# Nanobody changes against endoribonuclease YbeY

The target is the endoribonuclease YbeY from Thermoanaerobacteraceae.

Target sequence: MTVIVQNRQEKVKVENGWLSAVRRAAELTLDLLGPKREVEVGITLLDDDGIRELNRRYRGKDAPTNVLAFPMGEEDPPVLLLGDVVISLETARSEAEEEGKEIEEKLAHLTVHGVLHLLGYDHETDAEEALMREKEEAVLAMWRRERAG

Starting nanobody, the first parent sequence: QVQLVESGGGLVQAGGSLRLSCAASGRTSNLLAMGWFRQAPGKEREFVAAIILVVGITYYADSVKGRFTISRDNAKNTVYLQMNSLKPEDTAVYYCAALEPLGKVGLRTSNFNYWGQGTQVTVSS

Whether a change strengthened, weakened or preserved binding was judged by computation, and the structures are models too; nothing here was measured. Residues are numbered sequentially along each chain as shown.

## Trial 1: R108K

The first change replaced arginine with lysine at position 108 of the binder, in the CDR3 loop. In the parent sequence, R108 packed against the target's G73, in a loop just past the strand that holds F70, P71 and M72.

With R108K introduced, the verdict for binding was a predicted improvement, and a plain one. K108 became the new parent residue.

In the model, K108 made only light contact with the target's P71, M72 and E74. The clearer gain was next door, where the binder's T109 now formed hydrogen bonds to E74, one of them through its backbone. Both arginine and lysine are positively charged, so charge alone does not separate them. The new T109 bonds are the likelier source of the gain.

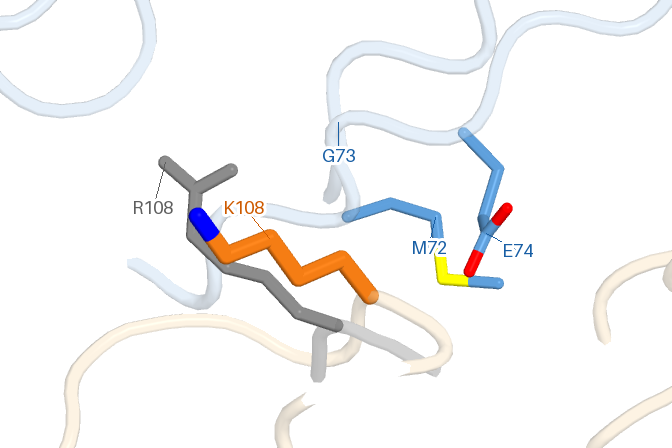
Close-up of R108K with the target's M72, G73 and E74; the old side chain is gray, the new one orange and the target's residues blue. Throughout, dashed lines are the polar contacts of just the one model drawn; the text counts only contacts that most of the models share.

## Trial 2: G56A

Position 56 lies in CDR2. There G56 offered no side chain, but its backbone hydrogen-bonded to the target's R8, a loop residue. The change to alanine added a single methyl group.

Affinity annotation for G56A, as predicted: no departure from the parent sequence. Glycine stayed.

A56 kept the same backbone bond to R8. Since the contact belongs to the backbone, a small methyl group probably had little to add or disturb.

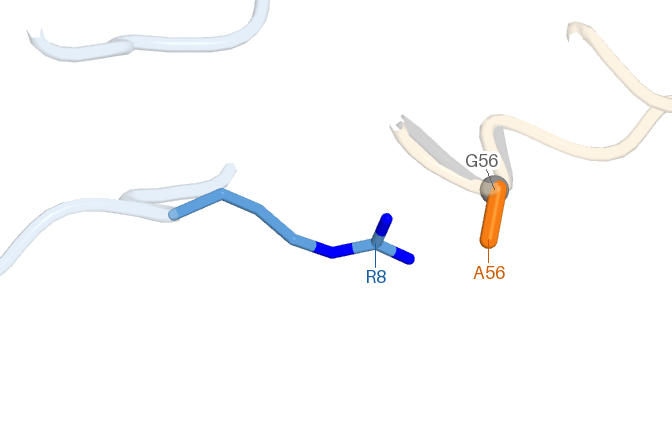
Close-up of G56A with the target's R8.

## Trial 3: L32E

L32 sits in CDR1, and in the parent sequence its greasy side chain packed on two aromatic residues of the target, Y58 on a helix and F70 on a strand. The change put glutamate, which is negatively charged, in its place.

It was the L32E variant whose binding was assessed here, and that binding was predicted to be far weaker than the parent sequence's. L32 was retained.

The modelling gave no trustworthy placement for the variant, so its contacts cannot be read. A likely reason is that a charged group is poorly suited to a spot where leucine had been covered by aromatic rings.

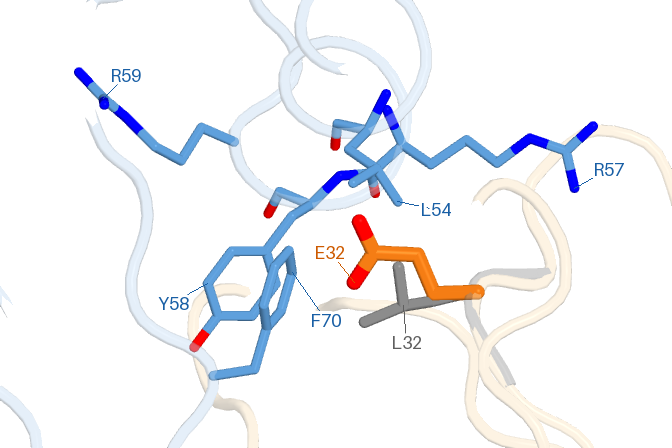
Close-up of L32E, laid onto the earlier design's pose, with the target's L54, R57, Y58, R59 and F70.

## Trial 4: V105P

This change was in CDR3, where V105 packed against the target's P71. Proline replaced valine, trading a branched side chain for a rigid ring.

With V105P present, the binder's hold on the target was predicted to loosen. V105 stayed in the parent sequence.

P105 lost the packing on P71 and made only slight contact with the target's Y58. Losing that nonpolar contact probably accounts for at least part of the decline.

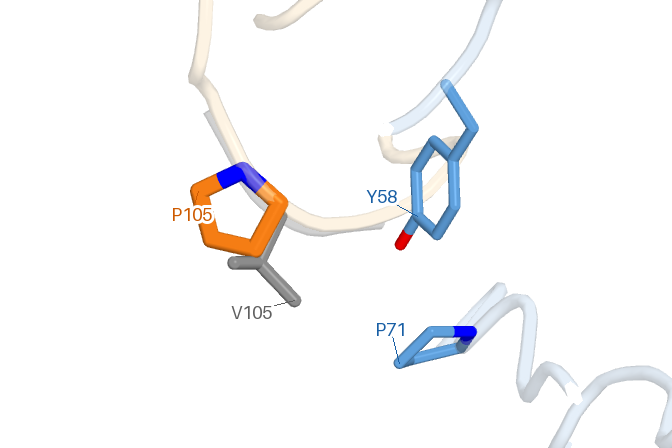
Close-up of V105P with the target's Y58 and P71.

## Trial 5: G106L

The next CDR3 residue, G106, hydrogen-bonded through its backbone to the target's Y58. The change to leucine introduced a large nonpolar side chain where there had been none.

Had G106L been adopted, the predicted verdict for binding would have been impairment, so glycine was kept.

L106 packed on the target's P71, but the backbone bond to Y58 was gone, and the neighboring V105 no longer packed on P71. The likely reason is bulk: the new side chain appears to have taken V105's place instead of adding to it.

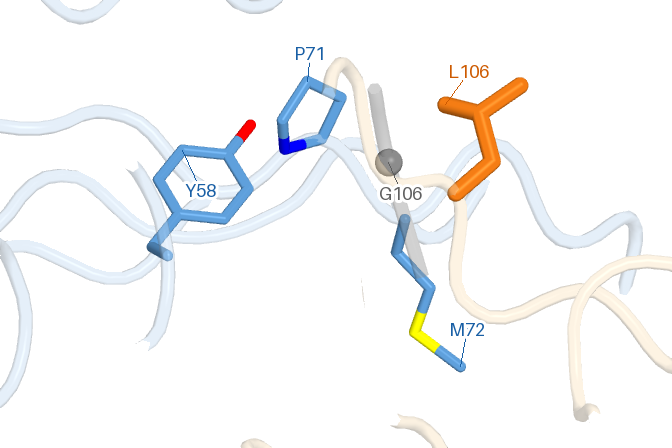
Close-up of G106L with the target's Y58, P71 and M72.

## Trial 6: L107A

L107, also in CDR3, made two kinds of contact in the parent sequence. Its backbone paired with the backbone of the target's P71, and its side chain packed on M72. The change to alanine cut that side chain down to a methyl group.

Affinity annotation for L107A, as predicted: a large decline from the parent sequence. L107 was retained.

No dependable pose came out of the modelling, so the fate of the backbone pairing is unknown. Alanine is probably too small to replace leucine's nonpolar contact with M72.

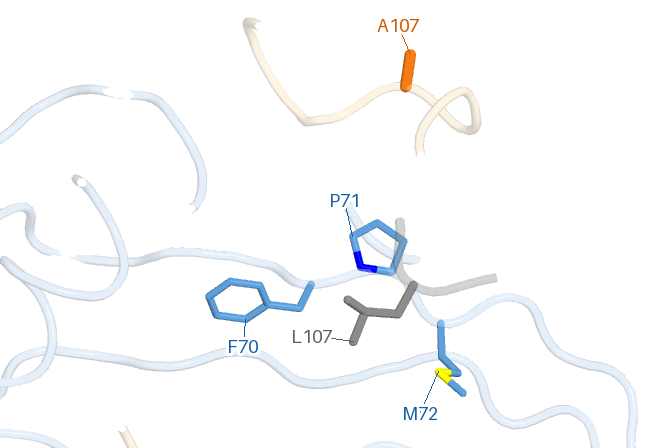
Close-up of L107A, laid onto the earlier design's pose, with the target's F70, P71 and M72.

## Trial 7: L32F

This trial returned to CDR1, where L32 still packed on the target's Y58 and F70. Phenylalanine kept the site nonpolar but brought in a larger, flat aromatic ring.

It was the L32F variant whose binding was assessed here, and that binding was predicted to be weaker than the parent sequence's. Leucine stayed.

F32 packed on Y58 and F70 as before and also reached the target's L54. The contact list therefore does not explain the decline. The bulkier ring may simply fit less comfortably.

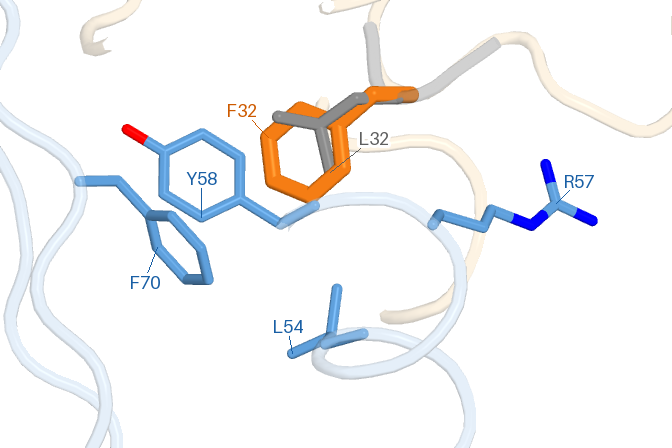
Close-up of L32F with the target's L54, R57, Y58 and F70.

## Trial 8: V105F

V105 packed on the target's P71, as it had when proline was tried there. This change tested a large aromatic side chain at the same CDR3 position.

With V105F in place, the binder's grip was expected to loosen. The parent sequence kept its valine.

F105 packed on the target's Y58 instead of P71, while the binder's Y59 gained packing on the target's L81. Those gains did not make up the difference in the prediction. The lost contact with P71 is a plausible reason, as it was for proline.

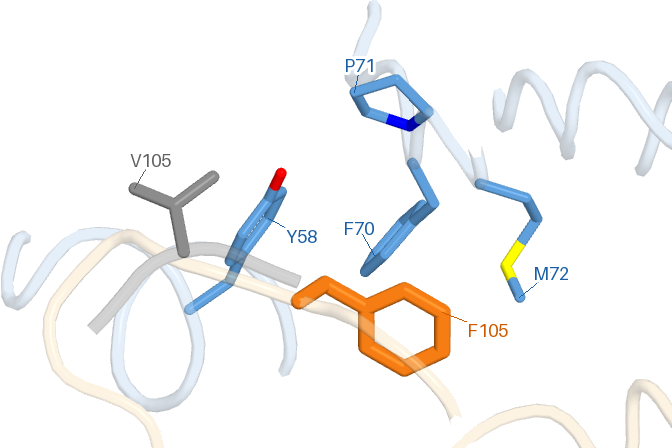
Close-up of V105F, with the old binder laid onto the new pose, and the target's Y58, F70, P71 and M72.

## Trial 9: L32V

At position 32 of CDR1, leucine was next shortened to valine. The side chain being replaced still packed on the target's Y58 and F70.

When L32V was introduced, the verdict for binding was a predicted impairment, and a large one. L32 was retained.

V32 packed on the target's R57 and Y58 but no longer on F70. Valine is nonpolar like leucine, so the likely problem is its shorter reach.

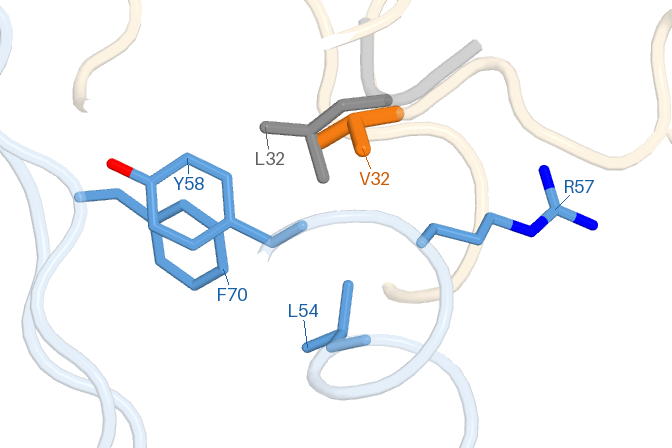
Close-up of L32V with the target's L54, R57, Y58 and F70.

## Trial 10: I57F

I57 sits in CDR2, and in the parent sequence it packed on the target's T44, a strand residue. The change replaced this branched side chain with the larger aromatic ring of phenylalanine.

Affinity annotation for I57F, as predicted: a plain improvement over the parent sequence. F57 was carried forward, alongside K108.

F57 packed on T44 and also on D84 and V86, both on strands of the target. There was a cost nearby: V55 lost its packing on the target's L46, and G56 lost its backbone bond to R8. The larger ring's broader contact probably outweighed those losses.

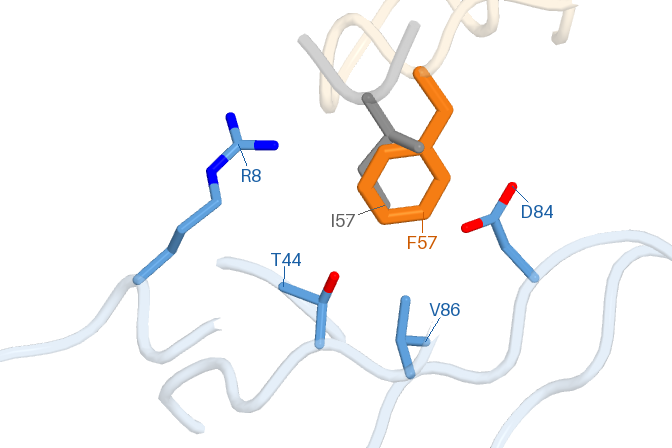
Close-up of I57F with the target's R8, T44, D84 and V86.

## Trial 11: V105T

Threonine is close to valine in size and shape but carries a polar hydroxyl group. Here it replaced V105 in CDR3, which still packed on the target's P71.

It was the V105T variant whose binding was assessed here, and that binding was predicted to be weaker than the parent sequence's. Valine stayed.

T105 kept its packing on P71, so the contact alone was not enough. With size nearly matched, the added polarity is the likeliest reason.

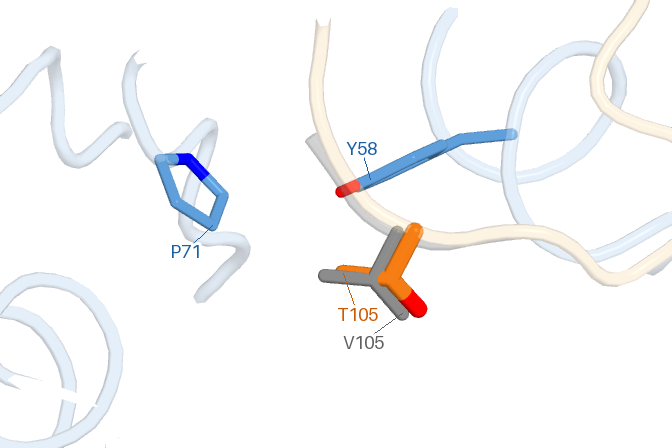
Close-up of V105T with the target's Y58 and P71.

## Trial 12: L31I

L31, in CDR1, held the target's R57 through a backbone hydrogen bond; its side chain had no listed contact. The change to isoleucine kept the side chain nonpolar and the same size, but moved its branch closer to the backbone.

With L31I present, the binder's hold on the target was predicted to tighten. I31 joined K108 and F57 in the parent sequence.

The backbone bond to R57 was unchanged, and no new contact appeared. The contacts leave the gain unexplained.

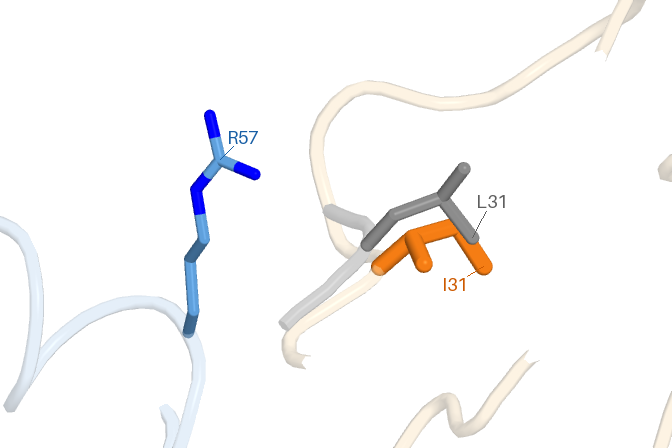
Close-up of L31I with the target's R57.

## Trial 13: V105Y

Tyrosine was the next residue placed at position 105 in CDR3, where valine packed on the target's P71. It brings a large aromatic ring with a hydroxyl group at its tip.

For V105Y, the predicted verdict on binding was no change, and V105 remained.

Y105 packed on both Y58 and P71 of the target. Unlike phenylalanine, it kept the contact with P71, which may be why it held level.

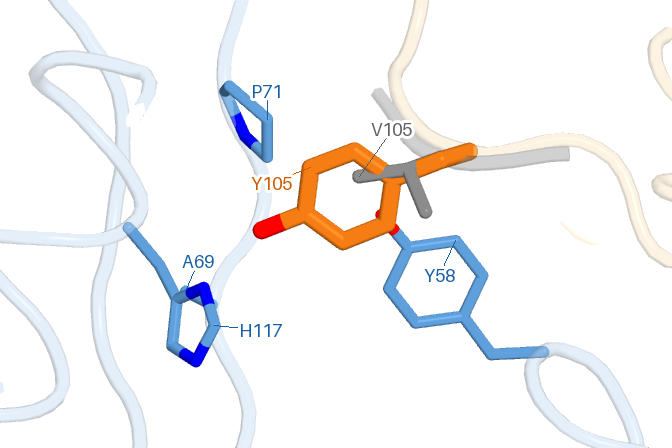
Close-up of V105Y with the target's Y58, A69, P71 and H117.

## Trial 14: S29D

S29 lies in CDR1 and hydrogen-bonded through its backbone to the target's R56, on a helix. The change to aspartate set a negative charge near that positively charged arginine.

Affinity annotation for S29D, as predicted: a decline from the parent sequence. Serine was kept.

D29 retained the backbone bond to R56, but no salt bridge appeared. The contacts do not show why the prediction worsened.

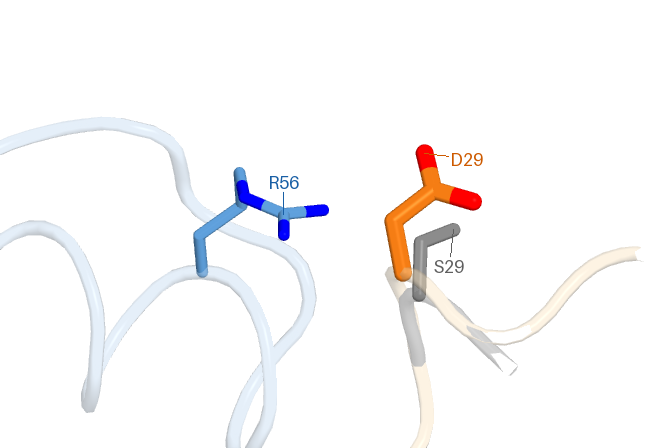
Close-up of S29D with the target's R56.

## Trial 15: Y59L

Y59, in CDR2, packed on the target's M72 and D84 and also hydrogen-bonded to D84. Leucine is nonpolar and has neither tyrosine's ring nor its hydroxyl group.

It was the Y59L variant whose binding was assessed here, and that binding was predicted to be far weaker than the parent sequence's. Y59 stayed.

The model offered no reliable pose. A likely reason is that leucine's side chain cannot hydrogen-bond to D84.

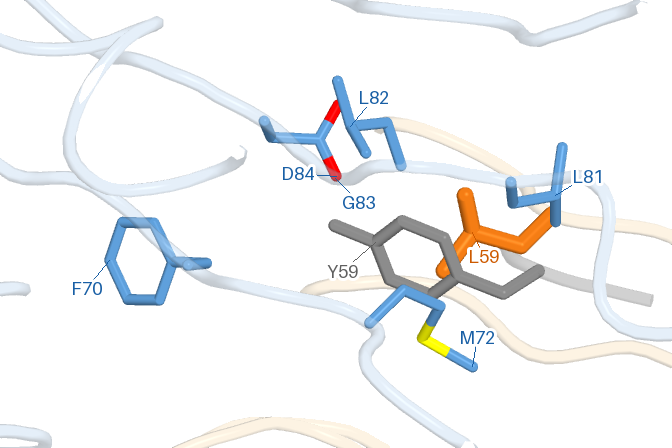
Close-up of Y59L with the target's F70, M72, L81, L82, G83 and D84.

## The final design: R108K/I57F/L31I

The overall best was the parent sequence left after the last trial, carrying all three adopted changes. Its binding was predicted to be far stronger than that of the starting nanobody.

Final sequence: QVQLVESGGGLVQAGGSLRLSCAASGRTSNILAMGWFRQAPGKEREFVAAIILVVGFTYYADSVKGRFTISRDNAKNTVYLQMNSLKPEDTAVYYCAALEPLGKVGLKTSNFNYWGQGTQVTVSS

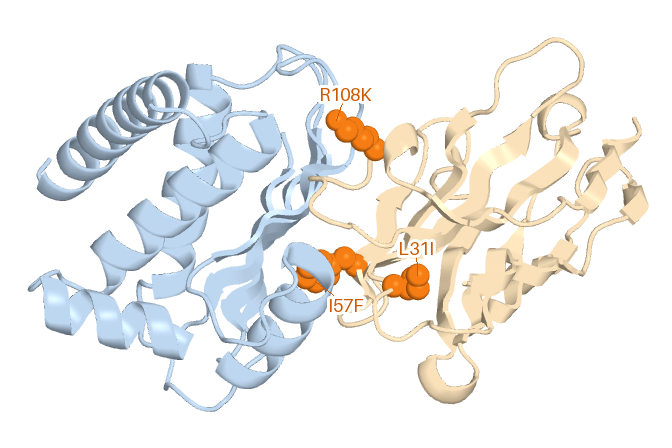
The whole final complex, with the target in pale blue, the binder in pale orange and the side chains that differ from the start as orange spheres.

## What this target wants from a binder

The predictions favor a nonpolar center flanked by specific polar contacts. In CDR1, position 32 wants leucine against the target's Y58 and F70: valine, phenylalanine and glutamate all fared worse. In CDR3, L107 should keep its full size beside M72, since alanine was predicted to be far worse.

Position 105 favors a side chain that packs on P71. Valine and tyrosine were predicted to be equals, while proline and phenylalanine lost that contact and fared worse. Threonine kept it and still declined, so contact with P71 is not sufficient. At position 106, glycine is favored over bulky leucine.

In CDR2, position 57 favors a broad aromatic ring over T44, D84 and V86, and Y59 should keep both its ring and its bond to D84. Position 56 tolerated alanine, though that was tested before F57 was introduced.

Lysine at 108 and isoleucine at 31 were also favored, the latter without a visible cause. Near R56, adding a negative charge at position 29 is best avoided, even though attraction might have been expected. Other contacts, such as the salt bridge between the binder's K65 and the target's E40, were never varied, so their importance remains open.